# Fitting a helical minibinder to a probable phosphoglycerate mutase

This site on a probable phosphoglycerate mutase from Pseudonocardiales mixes two kinds of chemistry. Its helices present leucines, valines and alanines alongside arginines and glutamates, so a binder has to cover greasy surface without stranding charged groups away from water. All structures and binding effects described here were computed, and none was measured in a laboratory.

Target sequence: MRLLLVRHGETASNTERRLDTAMPGPPLTELGHKQARELADALAGEPISAVYASTGLRAQQTAAPTAERFGLPVQVLEGVHEIQVGSLEGRNDTEAYRTYLETVVQWAEGALHVPFPGGGETGQQVLDRFLAAIESIHRPGSTAVVVTHGGAGRMGALALASNVPVELAENLLPNTAVVALEHDGDTWACRSWAGVEITG

Starting binder: MEEEEEEEVTKLLAAFLLALIYFMQAISLGLNGREEEFEEVLEKAKESLKKFFEAFDNASEETTEVILELIQEVFF

Predicted structure:
Amino acid sequence: MRLLLVRHGETASNTERRLDTAMPGPPLTELGHKQARELADALAGEPISAVYASTGLRAQQTAAPTAERFGLPVQVLEGVHEIQVGSLEGRNDTEAYRTYLETVVQWAEGALHVPFPGGGETGQQVLDRFLAAIESIHRPGSTAVVVTHGGAGRMGALALASNVPVELAENLLPNTAVVALEHDGDTWACRSWAGVEITG
Amino acid sequence: MEEEEEEEVTKLLAAFLLALIYFMQAISLGLNGREEEFEEVLEKAKESLKKFFEAFDNASEETTEVILELIQEVFF
């Protein structure tokens, strides 16, 4: 299976720096819609057989031009939605961002069960739902697009594939960036990260 | 004045990118059960984050705005 993980296009929350993780969330901006159309052009050469998007409106709108180009429906996939940040939701202040970063640090330290405050998710909950969602759509020999989010998508991609070089951490995942993964029948491997090819 | 802010932004951005690099390594190593590599990278990530938060706490409002925009691009 070839899996094309895509970060959704720009929304007003992105331009306002808000921690917007709720679903369905805001729509794309005019630039976000342009990014989604450019994504469809960039993917036109892929043998895409299915198009999925998270429960986020922004993800579904990002998927729509690609789905239309291939004559496919946008299928809503449960479990690939953004990390739920609890009481940080909608905030854009420095303390909210500090708490966000400190929480993900604790996950990296092995404390995957530490939740975001105010009923937010743990790192383990995010991984479990994301990996289960990807498994539910696994079909050998197929190529699928899954439009997801920056936080959850990054964690999911890194959990699936262990071959991503550190140097690619310098390549940000901008809106509509694509991570290409392949399953060889045994394991997942990353083939490209934001347009940068990976050999091996 | 703008030159001082550009240097401040550059230092803060460098600290943030380095912390991000080490976090991505630590997440991957931990999820794949590579404990010795995980611990080494985790210490580098912690050190880089400490430097980032020290710089972030002292950043100007304009510098803070630029850094929050970068975090948005990475995580949301």

The binder had 76 residues in three helices. Helix 1 lay against the target's R154, L158 and V166, helix 2 followed the target helix from T94 to E109, and helix 3 ran past the target's R17 and Y97. A script chose the replacements, all in the binder, and each variant was built on and compared with the current lead.

## L20Y

L20, in helix 1, had no persistent contact with the target. With tyrosine there, predicted affinity was essentially unchanged, and the starting design remained the lead. The ring reached target R154, but that contact apparently added little.

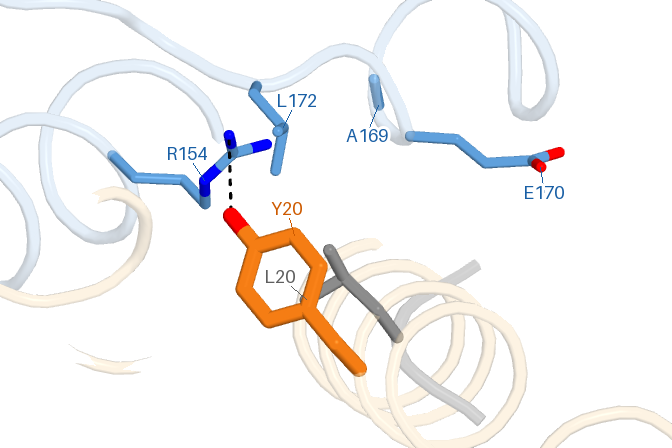
L20Y near target R154, E170 and L172, with the old side chain gray, the new one orange and target residues blue. In every panel, a dashed line is a polar contact in that particular model; some don't hold up in repeat predictions, and the text doesn't count them.

## N32A/E65R/L68H/E69Q

N32 in helix 1 touched target S162. In helix 3, E65 formed a salt bridge with target R17, E69 leaned on the same arginine, and L68 touched both it and target Y97.

The modelled interface held level, and the set was dropped. A32 lost its contact, R65 and Q69 stayed beside R17, and H68 met target T94 and Y97. Either the salt bridge was worth little or other changes offset its loss.

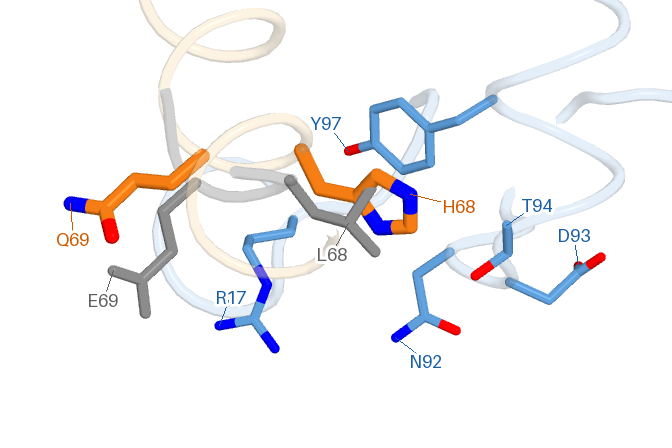
L68H and E69Q beside target R17, T94 and Y97.

## N32R

This variant changed only N32, the neighbor of target S162. Predicted affinity stayed about the same, so the lead stood. Arginine added a hydrogen bond to S162, while binder Q72 lost one to target N14, possibly an even trade.

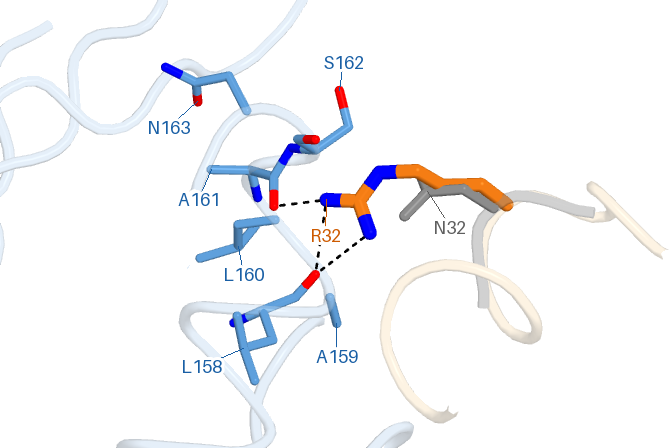
N32R with the target stretch from L158 to N163.

## Q72N

Q72, in helix 3, hydrogen-bonded to target N14, Y97 and the backbone of R18, and its own backbone bonded to target R7. Shortening it by one methylene increased predicted affinity, making this the current lead.

Asparagine preserved those bonds, so the contacts offer no obvious explanation. A shorter amide may simply give up less freedom when held in place.

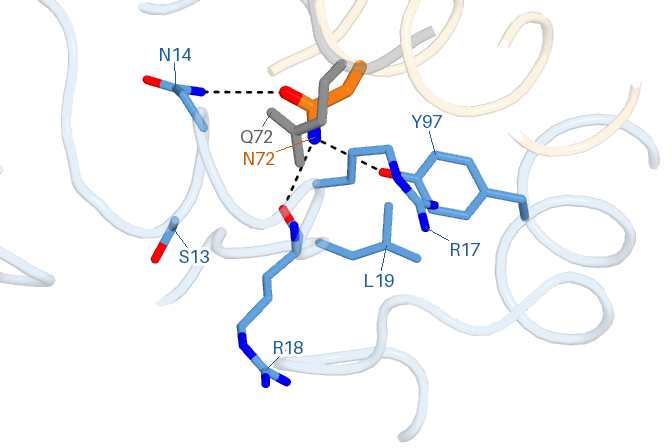
Q72N among target N14, R17, R18 and Y97.

## A45L/E69Q/N72F

A45 in helix 2 had no regular partner, E69 rested against target R17, and N72 held the polar network just described. The variant was predicted to bind much more tightly, and all three replacements were carried forward.

F72 gave up the hydrogen bonds and lay against target S13, N14, R17 and Y97. L45 grazed target A108 and E109, and Q69 stayed on R17. Added nonpolar burial plausibly outweighed the lost bonds, though no replacement can be credited individually.

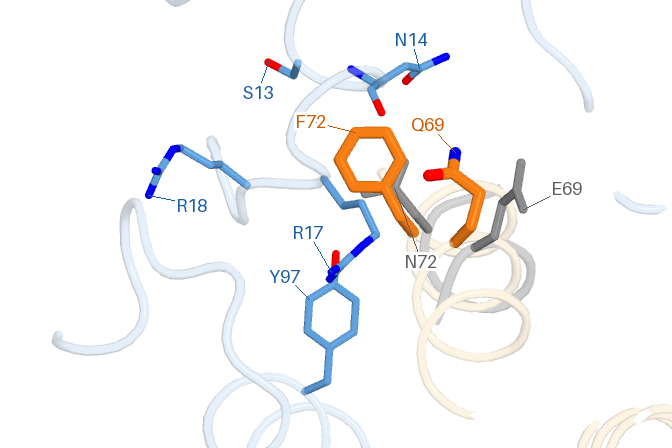
N72F and E69Q near target S13, N14, R17 and Y97.

## G30L/L68H/I71V/F72R

G30 in helix 1 made no lasting contact. In helix 3, L68 touched target R17, T94 and Y97, I71 touched target Y97 and L101, and F72 covered the patch around R17. The modelled interface improved, and this became the current lead.

L30 reached target G110 and L112, H68 retained T94 and Y97, and V71 added target Y100. R72 hydrogen-bonded to Y97, despite sitting near the like charge of R17. Binder T64 also gained a hydrogen bond to target T94. Leucine suits a helix better than glycine and covers more surface, which may have contributed.

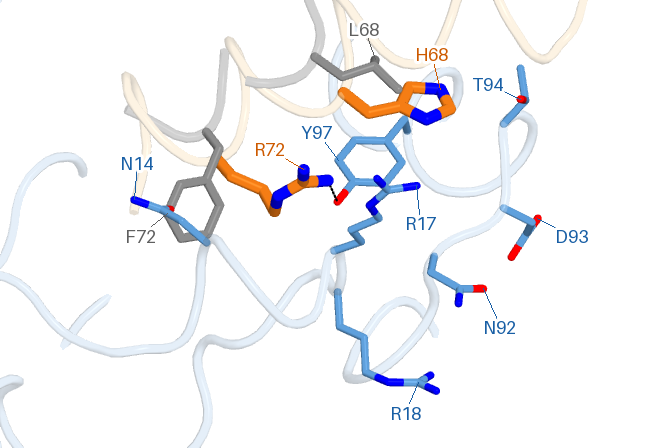
F72R and L68H with target R17, T94 and Y97.

## L30H/K46R/F52L/R72N

L30 sat on target G110 and L112, and R72 on target R17 and Y97. In helix 2, K46 touched target E109 and F52 touched target L101. Predicted affinity hardly moved, and nothing was kept.

R46 formed a salt bridge with E109 and N72 restored the earlier polar network, while H30 lost L112 and L52 lost L101. Polar gains may have balanced nonpolar losses.

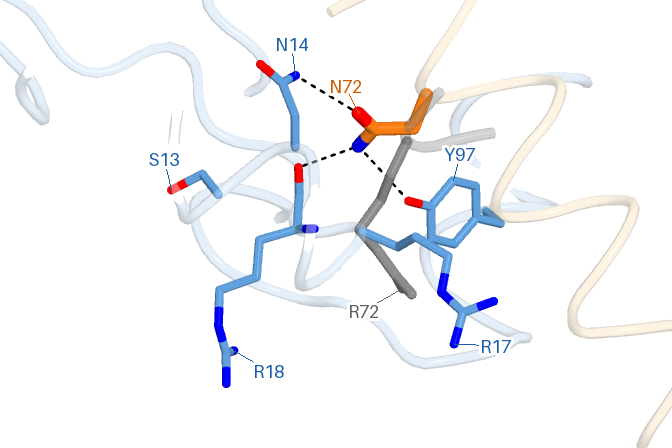
R72N beside target N14, R17, R18 and Y97.

## L29I/L30F/E61Q

L29 in helix 1 touched target V166, L30 touched target G110 and L112, and E61 in helix 3 only brushed target T94. Predicted affinity fell sharply, leaving the lead in place.

I29 and Q61 made no consistent contact, while F30 kept the leucine's partners. A branched isoleucine missing V166 or a crowded phenyl ring could be responsible, but the effects were not separated.

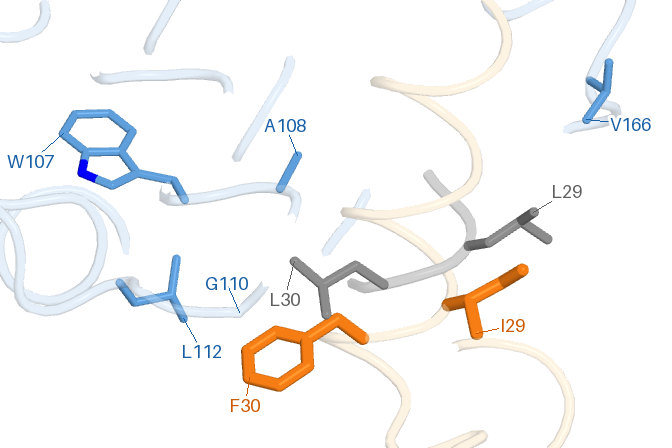
L30F and L29I near target G110, L112 and V166.

## L20I/I21L/K46E/H68Y

In helix 1, L20 and I21 lightly touched target L172 and E170, respectively. K46 lay against target E109, and H68 against target T94 and Y97. By the model, this variant was far less likely to bind, and it was discarded.

I20 lost contact, L21 reached target V166, and Y68 hydrogen-bonded to T94. E46 placed a negative charge beside E109, making repulsion a reasonable but unproven suspect.

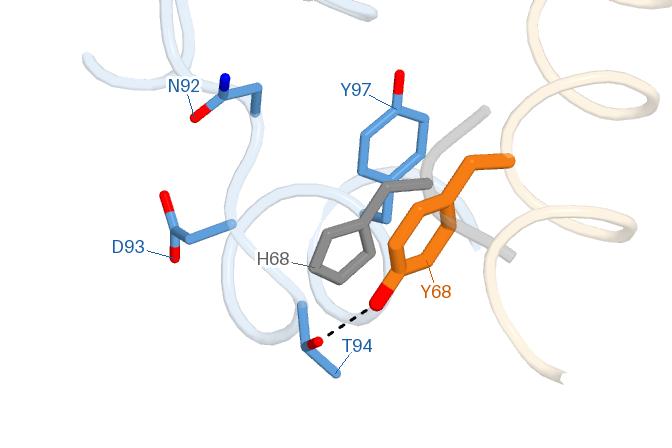
H68Y next to target T94 and Y97.

## L31H

L31, in helix 1, nestled among target L127, M155 and L158. The modelled interface deteriorated badly with histidine, so leucine stayed.

H31 left those partners and touched target A159. A flat, polar ring was probably a poor substitute for leucine in this aliphatic pocket.

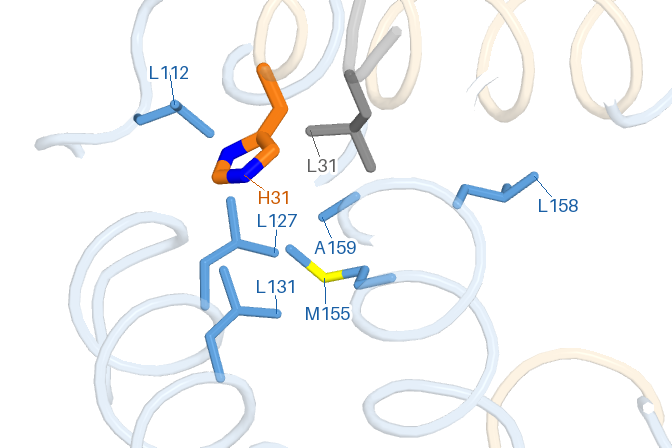
L31H among target L127, M155, L158 and A159.

## F75W

F75, at the end of helix 3, rested on target Y100. Tryptophan caused a large decrease in predicted affinity and was not adopted.

W75 still touched Y100, added target L101 and V104, and made a backbone-to-backbone hydrogen bond with target G151. These contacts do not explain the decline, though the larger indole may have fitted only with strain.

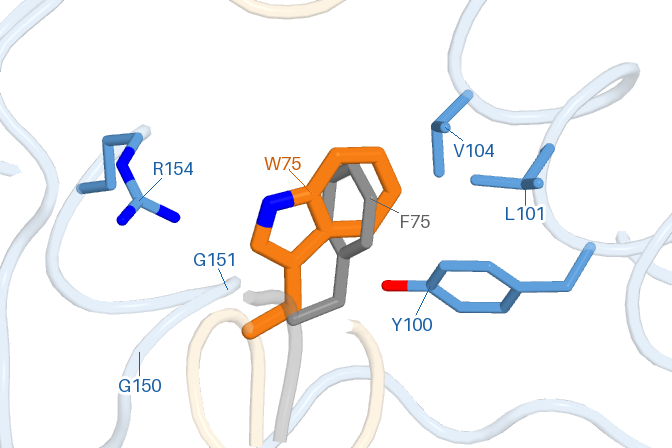
F75W with target Y100, L101, V104 and G151.

## F52Y

F52 lay against target L101. With a hydroxyl added, the binder was predicted to bind much more weakly, and the lead was retained.

Y52 lost L101, while binder F53 and F56 lost target L101 and R98, respectively. Leucine at 52 had also lost contact, in a set that held level, so the likelier problem was accommodating the hydroxyl without disturbing its neighbors.

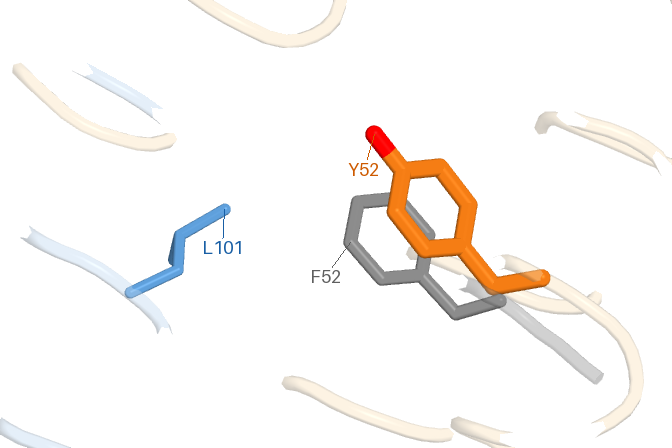
F52Y beside target L101.

## F23Y/V74I

F23 in helix 1 covered target V104, V105 and A108, and V74 in helix 3 touched target L172. Predicted affinity rose, and the pair entered the current lead.

Both new residues kept the same partners, so the contacts reveal neither the reason nor which replacement mattered. Slightly fuller coverage of the same surfaces is one possibility.

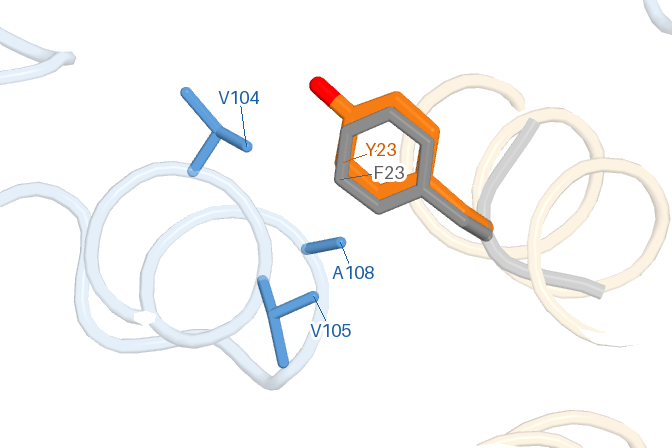
F23Y against target V104, V105 and A108.

## L49F/F56Y/T64L/H68N

In helix 2, L49 touched target V105, and F56 touched target T94 and R98. T64 hydrogen-bonded to T94, and H68 lay against T94 and target Y97. The modelled interface was comparable, and the lead did not change.

F49 kept V105, and N68 kept only Y97. L64 could not hydrogen-bond through its side chain, but Y56 bonded to the backbone of T94, perhaps compensating.

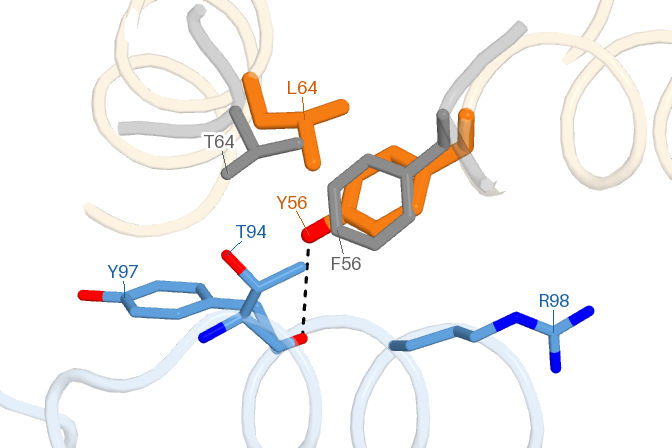
F56Y and T64L around target T94, Y97 and R98.

## L20Y/F38H

L20 skimmed target L172, and F38 in helix 2 touched target E109. Predicted affinity showed no real change, so neither replacement was retained.

Y20 made only glancing contacts with target R154, E170 and L172. H38 stayed on E109 and hydrogen-bonded to the backbone of target A108, a bond that may merely have replaced one to water.

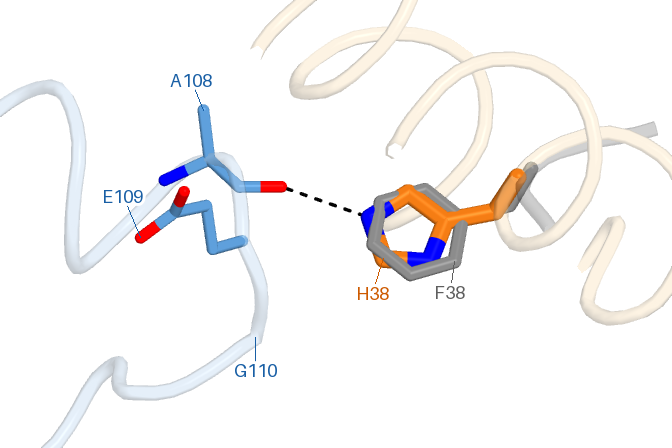
F38H near target A108, E109 and G110.

## L31Y

L31 still occupied the pocket lined by target L127, M155 and L158. Predicted affinity dropped steeply with tyrosine, which was set aside.

Y31 touched L127 and target A159 but lost M155 and L158. Binder Q25 also lost its hydrogen bond to target E170, and L29 lost target V166. As with histidine, a rigid ring with a polar group seemed to fit poorly.

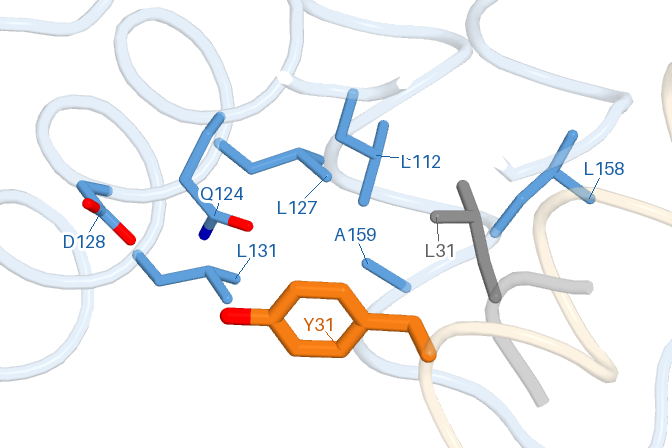
L31Y with target L127, L158 and A159.

## N32Y

In the current lead, N32 hydrogen-bonded to the backbone of target L158 and A161 and touched target S162. The tyrosine variant was much less likely to bind, by the model, and asparagine stayed.

Y32 traded those bonds for one to the backbone of target V164, while touching L158, S162 and V164. Alanine and arginine had been tolerated in the starting design, so rigid bulk may have mattered more than the lost bonds.

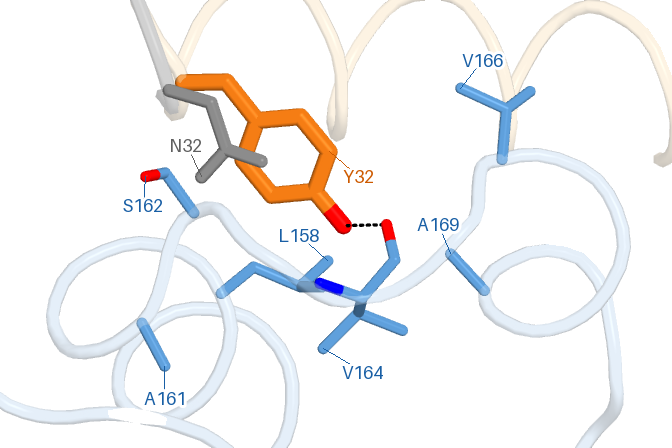
N32Y near target L158, A161, S162 and V164.

## F16L/Q25N/E61L/I67K

F16 in helix 1 and I67 in helix 3 both grazed target L101, and E61 grazed target T94. Q25 touched target V166 and hydrogen-bonded to target E170. Predicted affinity decreased greatly, and the lead stood.

The model could not place this binder reliably, so its contacts could not be interpreted. Lysine at a formerly nonpolar position or a shorter reach toward E170 might have hurt, but both are guesses.

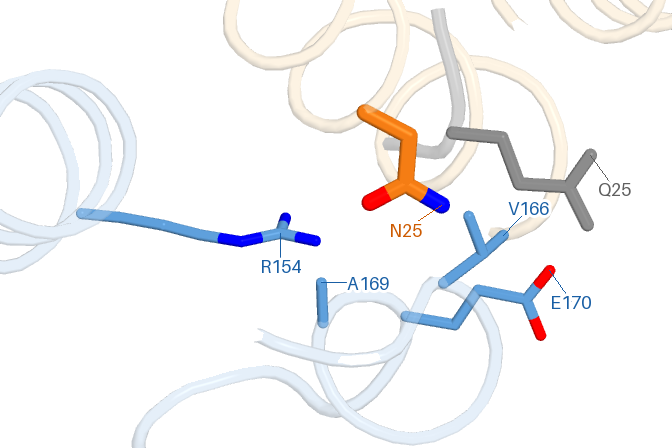
Q25N with target R154, V166, A169 and E170.

## The final design

The best design overall carried F23Y/G30L/A45L/L68H/E69Q/I71V/Q72R/V74I. It was predicted to bind far more tightly than the starting binder, with a confidently modelled interface.

Final sequence: MEEEEEEEVTKLLAAFLLALIYYMQAISLLLNGREEEFEEVLEKLKESLKKFFEAFDNASEETTEVIHQLVREIFF

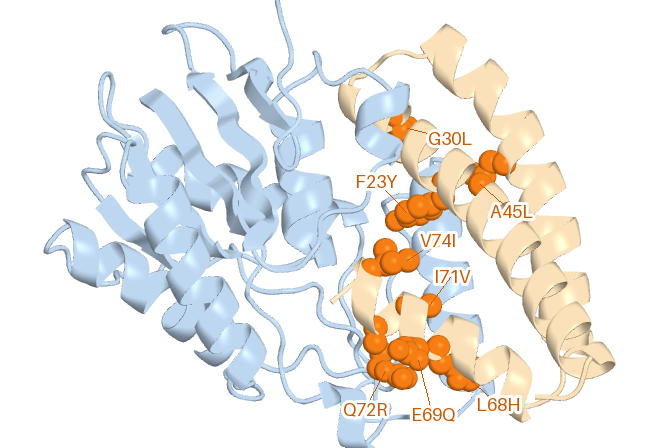
The whole final complex, with the target pale blue, the binder pale orange and side chains that differ from the start as orange spheres.

## What this target wants from a binder

The predictions favored closely fitted nonpolar side chains. The clearest cases were binder L31 against target L127, M155 and L158, F52 against target L101, and F75 against target Y100. Supporting coverage came from binder Y23 over target V104, V105 and A108, L30 on target L112, L45 on target A108, V71 on target Y97 to L101, and I74 on target L172, although these all arrived in combinations.

Among polar positions, the predictions favored keeping a compact N32 by the target backbone at L158 and A161, and lysine or arginine at binder 46 beside target E109. Binder position 72 accepted varied chemistry near target Y97, with asparagine preferred over glutamine, and phenylalanine and arginine each appearing in improved sets.

The predictions argued against polar rings at binder 31, tyrosine at 32 or 52, tryptophan at 75 and, less certainly, an acid at 46. Extra contacts or hydrogen bonds alone did not reliably raise predicted affinity, so the model favored side chains whose size and polarity matched the space available.